The target is a subtilisin inhibitor from Kutzneria.

Target sequence: MVGRPAGAVQLAVGQSFTEYVQLTAVTGTGDREQKRARSLWCDPVGGDHPHGEAACRDIAFANGDFARLPGDSRKGVCGAGSELYDPVTVSATGVWERVTVDYQQTFENQCKLRVRTGLVFDL

Starting antibody Fv, with heavy and light chains each numbered sequentially: VH: QVQLQQPGAELVKPGASVKLSCKASGYTSAFQPMNWVKQRPGQGLEWIGNILFFGGFTNYNERFKSKATLTVDTSSSTAYMQLSSLTSDDSAVYYCARIGKPYYPMAYWGQGTLVTVSA VL: EIVMTQAAPSVPVTPGESVSISCRSSKSLDNDDGNNYLYWFLQRPGQSPQLLIYRTSNRASGVPDRFSGSGSGTAFTLRISRVEAEDVGVYYCLQNLGTQSTFGAGTKLELK

All structures and binding outcomes here are computational predictions, and none has been measured.

## Trial 1: light Tyr37→Lys

Light Tyr37, in CDR-L1, hydrogen-bonds to target Asp65 and lies against target Arg68. With lysine in its place, predicted binding is greatly reduced, and the starting design remains the reference. The variant cannot be placed reliably on the target. Although lysine could in principle pair with Asp65, it probably suffers from removing a flat ring and bringing a positive charge close to Arg68.

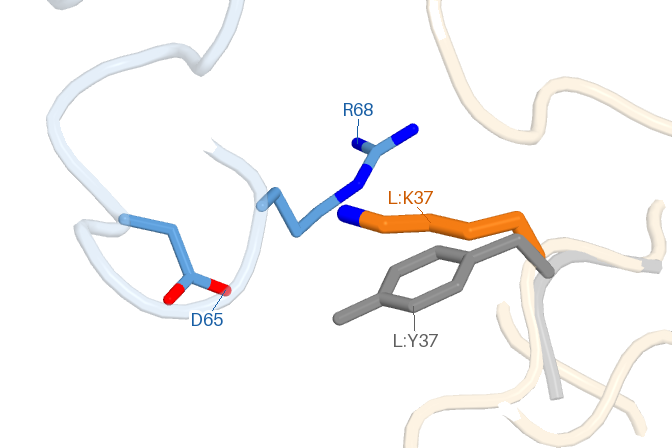
Light Tyr37→Lys is overlaid on the reference pose near target Asp65 and Arg68, with the old side chain gray, the new one orange and target residues blue. Only one of the repeated predictions is pictured each time, with dashes for its possible hydrogen bonds; the description keeps to bonds found in a majority of the models.

## Trial 2: light Leu97→Val

Light Leu97 sits in CDR-L3 and has no persistent contact with the target. Shortening it to valine leaves predicted binding essentially unchanged, and the edit is not kept. Valine does not engage the target either, so this conservative exchange likely has little to gain or lose.

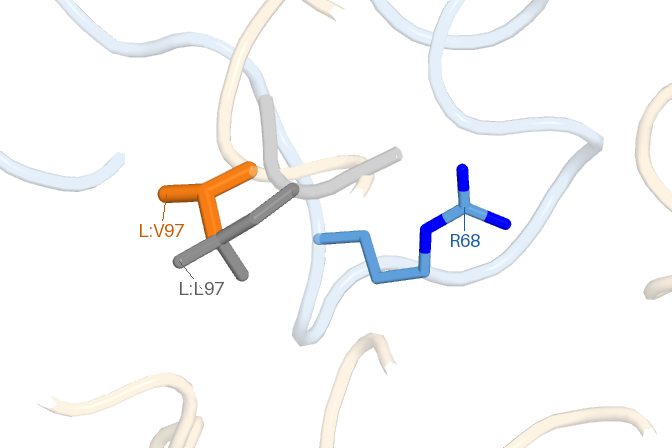
Light Leu97→Val is shown with target Arg68.

## Trial 3: heavy Pro33→Trp

Heavy Pro33, in CDR-H1, rests against Phe61 on a target helix. The tryptophan variant underperforms in silico by a wide margin and is dropped. It yields no trustworthy binding geometry. The large indole may not fit where the compact proline ring did, and the loop may also miss proline's backbone restraint.

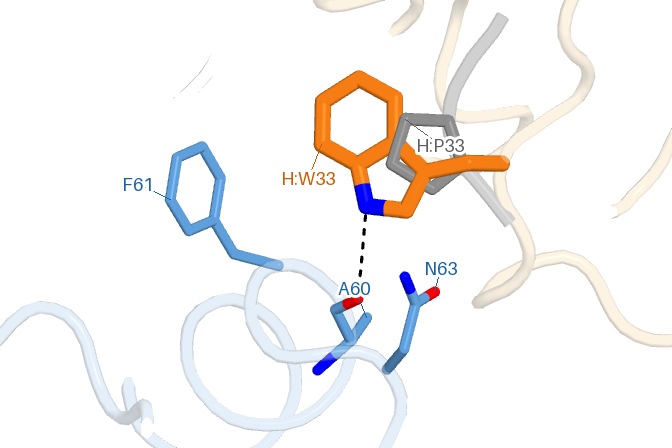
Heavy Pro33→Trp is shown with target Ala60, Phe61 and Asn63.

## Trial 4: heavy Tyr103→Ser

Heavy Tyr103, in CDR-H3, both touches and hydrogen-bonds to target Asp65. The edit to serine is predicted to be harmless, but it brings no advantage and the reference stands. Serine makes no lasting target contact. The tyrosine's interactions therefore seem dispensable, perhaps because water can satisfy an aspartate in a loop about as well.

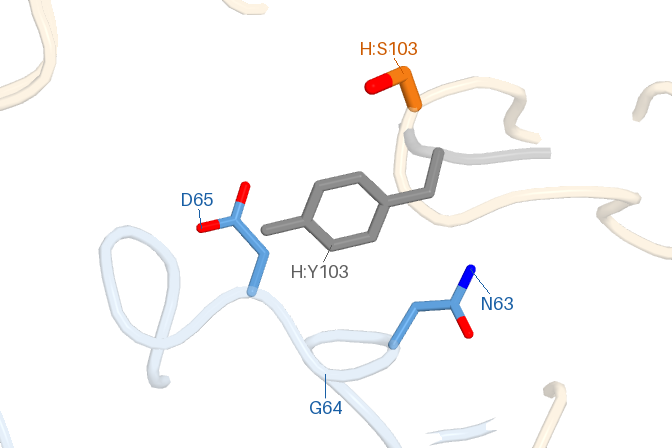
Heavy Tyr103→Ser is shown beside target Asn63, Gly64 and Asp65.

## Trial 5: heavy Ser29→Ala

Heavy Ser29, in CDR-H1, forms a hydrogen bond with target Glu97. Changing it to alanine is predicted to weaken binding severely, so serine stays. The variant's position on the target is uncertain. Alanine differs only in lacking the hydroxyl, which suggests that this small group matters, either as a partner for the Glu97 carboxylate or as a support for the loop's shape.

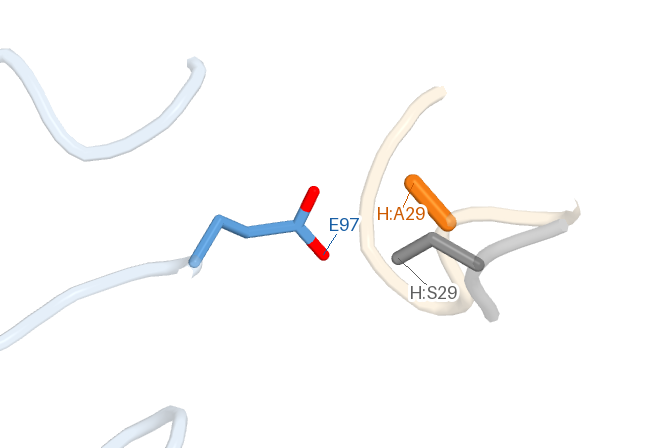
Heavy Ser29→Ala is superimposed on the reference pose next to target Glu97.

## Trial 6: heavy Pro33→Ala and Phe54→Pro

Heavy Pro33 contacts target Phe61, while heavy Phe54, in CDR-H2, covers target Val45, Cys56 and Arg57. Replaced together by alanine and proline, respectively, they give a design that is far inferior by the score, and neither edit is retained. No dependable complex emerges. Losing the aromatic ring or altering the backbone preferences of either loop could be responsible, but the two effects cannot be separated here.

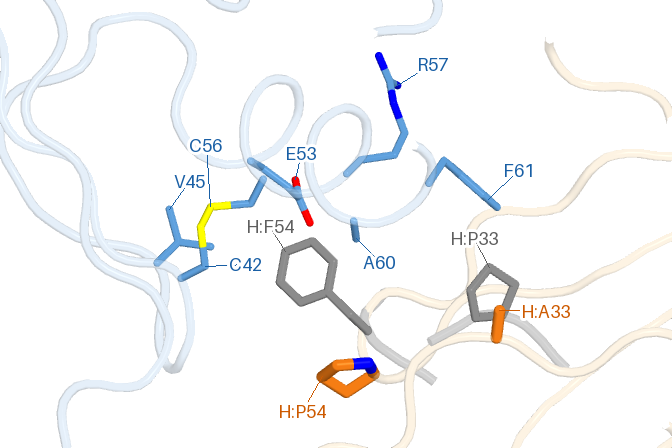
Heavy Pro33→Ala and Phe54→Pro are overlaid on the reference pose with target Cys42, Val45, Glu53, Cys56, Arg57, Ala60 and Phe61.

## Trial 7: light Tyr37→Phe

This edit keeps the ring of light Tyr37, which lies against target Arg68, and removes the hydroxyl that bonds to target Asp65. Predicted binding is improved, and the variant becomes the reference.

Phe37 contacts target Ala67 as well as Arg68. Elsewhere, heavy Pro33 now reaches target Ala60, heavy Leu52 reaches Arg57, and heavy Phe54 reaches Glu53. Light Asp33 is also no longer close to the like charge of target Asp65. Removing the hydroxyl may let the antibody settle into a better fit. Taken with the lysine result, this suggests that the ring is the valuable part of position 37.

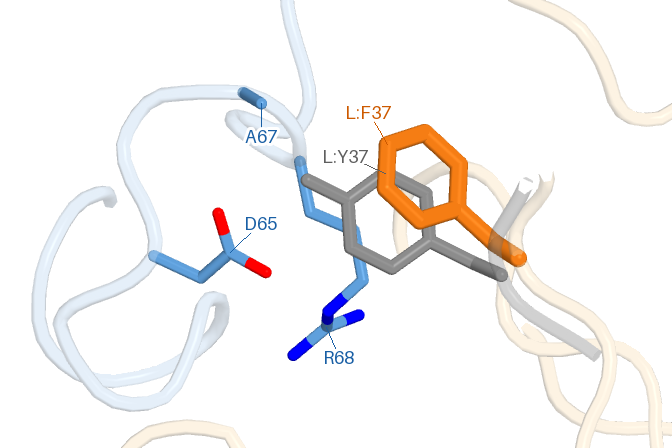
Light Tyr37→Phe is shown with target Asp65, Ala67 and Arg68, with the earlier binder laid onto the new pose.

## Trial 8: heavy Phe31→Val

Heavy Phe31, in CDR-H1, nestles among target Glu19, Cys42, Asp43, Ala60 and Trp96. Valine here is predicted to be very harmful and is not adopted. The model finds no convincing arrangement for the complex. Valine is hydrophobic too, but is probably too short to fill a site assembled from such distant parts of the target sequence.

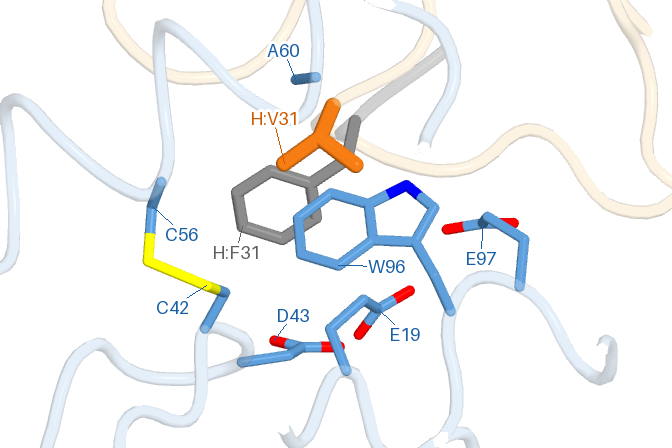
Heavy Phe31→Val is placed on the reference pose among target Glu19, Cys42, Asp43, Cys56, Ala60, Trp96 and Glu97.

## Trial 9: heavy Phe57→Tyr

Heavy Phe57, in CDR-H2, lies along the helical face formed by target Glu53, Arg57 and Phe61. The tyrosine variant outperforms the reference in silico and takes its place. Tyr57 preserves those contacts and adds a hydrogen bond to Glu53. The likely benefit is that its hydroxyl reaches a carboxylate while the ring keeps its seat. The opposite exchange was favored at light 37, so the worth of a hydroxyl appears to depend on its surroundings.

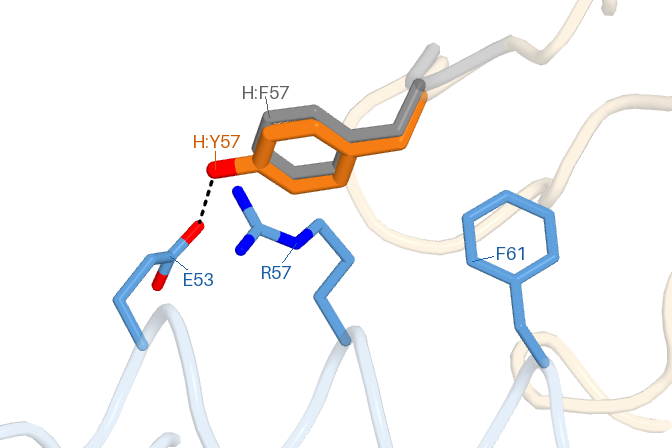
Heavy Phe57→Tyr is shown against target Glu53, Arg57 and Phe61.

## Trial 10: light Asn31→Tyr

In the reference, light Asn31 of CDR-L1 hydrogen-bonds to the backbone of target Ala67 and to target Arg116, which it also rests against. With tyrosine, predicted binding is reduced, so asparagine is retained. The ring touches both target residues but makes neither hydrogen bond. A short amide, able to donate and accept, seems better suited to this polar spot than aromatic bulk.

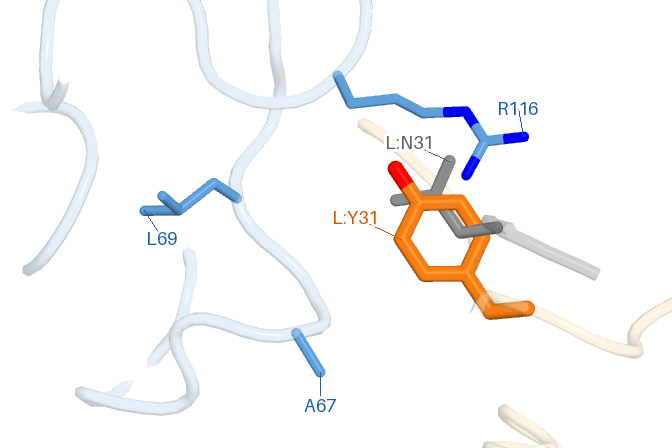
Light Asn31→Tyr is shown near target Ala67, Leu69 and Arg116.

## Trial 11: heavy Thr58→Ser and light Tyr39→Gly

Heavy Thr58, in CDR-H2, only grazes target Phe61, and light Tyr39, in CDR-L1, has similarly marginal contact with target Arg68. The paired change to serine and glycine, respectively, is predicted to strengthen binding, and both edits enter the reference.

Ser58 still just brushes Phe61, while Gly39 has no sustained target contact. Heavy Tyr104 gains a backbone hydrogen bond to target Asn63, and light Asn96 loses one of its hydrogen bonds to Arg68. The smaller residues may allow neighboring loops to shift, but their own contacts do not explain the gain, and neither edit can be credited alone.

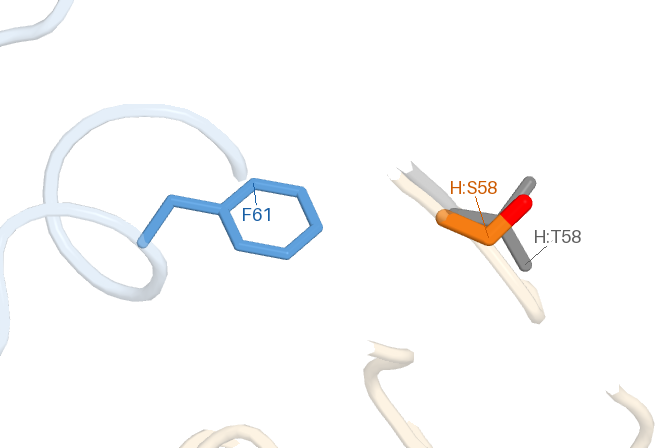
Heavy Thr58→Ser is shown beside target Phe61.

## Trial 12: heavy Tyr57→Gly

Heavy Tyr57 spans target Glu53, Arg57 and Phe61 and hydrogen-bonds to Glu53. The glycine variant is greatly inferior by the score, leaving the reference in place. Its binding mode cannot be assigned with confidence. Removing the whole side chain presumably uncovers the helical face, and glycine may loosen CDR-H2 as well.

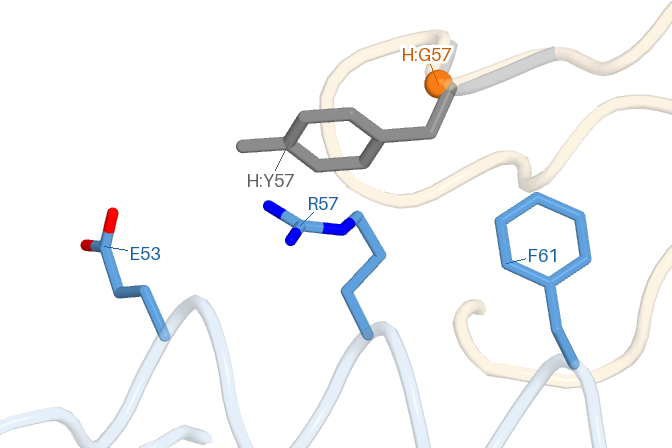
Heavy Tyr57→Gly is shown with target Glu53, Arg57 and Phe61.

## Trial 13: heavy Tyr57→Phe

This edit removes only the hydroxyl of heavy Tyr57, whose side chain bonds to target Glu53 and also contacts Arg57 and Phe61. The variant underperforms in silico, though less severely than with glycine, and tyrosine stays. Phenylalanine keeps the ring contacts but loses the hydrogen bond. The series suggests that the ring provides the basic fit and the hydroxyl adds to it.

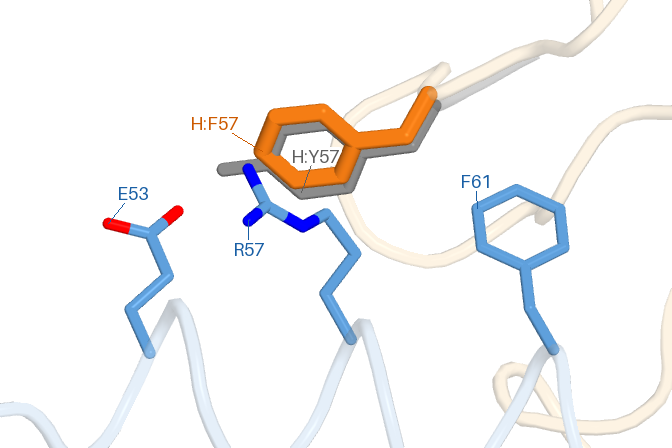
Heavy Tyr57→Phe is shown alongside target Glu53, Arg57 and Phe61.

## Trial 14: heavy Phe54→Thr

Heavy Phe54 lies against target Val45, Glu53, Cys56 and Arg57 in the reference. Substituting threonine is predicted to weaken binding sharply, and the edit is discarded. Thr54 has no consistent contact with the target, and heavy Phe31 loses touch with target Glu19. A new backbone hydrogen bond from heavy Lys101 to target Asn63 does not compensate. A small polar side chain probably cannot cover this patch, which would also fit the result of trial 6.

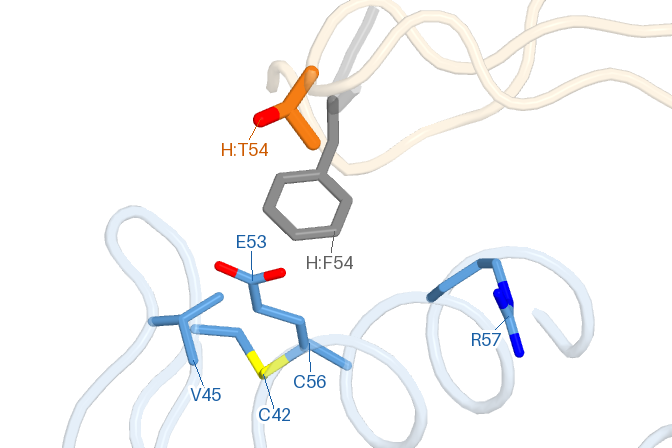
Heavy Phe54→Thr is shown with target Cys42, Val45, Glu53, Cys56 and Arg57.

## The resulting design

The best design is the reference established in trial 11, carrying heavy Phe57→Tyr and Thr58→Ser with light Tyr37→Phe and Tyr39→Gly. It is far superior to the start by the score, and its interface is predicted with confidence.

Final sequence: VH: QVQLQQPGAELVKPGASVKLSCKASGYTSAFQPMNWVKQRPGQGLEWIGNILFFGGYSNYNERFKSKATLTVDTSSSTAYMQLSSLTSDDSAVYYCARIGKPYYPMAYWGQGTLVTVSA VL: EIVMTQAAPSVPVTPGESVSISCRSSKSLDNDDGNNFLGWFLQRPGQSPQLLIYRTSNRASGVPDRFSGSGSGTAFTLRISRVEAEDVGVYYCLQNLGTQSTFGAGTKLELK

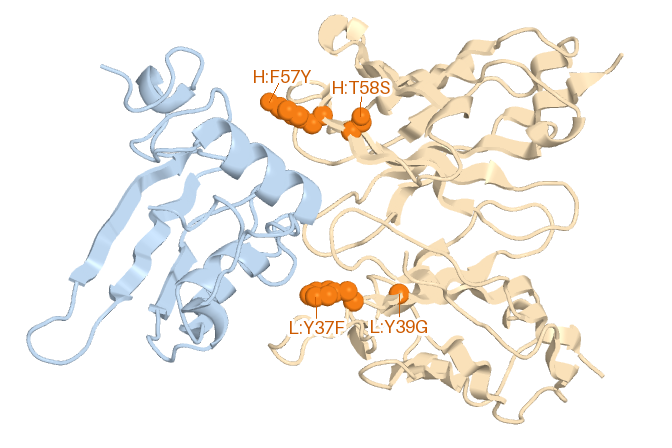
The whole final complex is shown with the target pale blue, the binder pale orange and side chains that differ from the start as orange spheres.

## What the target wants

The predictions favor aromatic side chains on and beside the target helix running through Glu53 to Phe61. Heavy Phe31 fills the site by target Ala60 and Trp96, heavy Phe54 covers Val45 and Cys56, and heavy Tyr57 combines ring contact with a hydrogen bond to Glu53. Compact heavy Pro33 fits against target Ala60 and Phe61. On the light chain, phenylalanine is preferred at position 37, against target Ala67 and Arg68.

Small polar groups are favored at heavy Ser29, facing target Glu97, and light Asn31, facing Ala67 and Arg116. The final model also has salt bridges from light Asp32 to target Arg116 and from light Arg55 to target Asp65, though no edit tests them. Light 97 and heavy 103 tolerate the smaller residues tried.

The predictions argue against shrinking the aromatics at heavy 31, 54 and 57, removing the hydroxyl at heavy 29 or 57, placing a bulky ring at heavy 33 or light 31, and setting a lysine at light 37 beside target Arg68.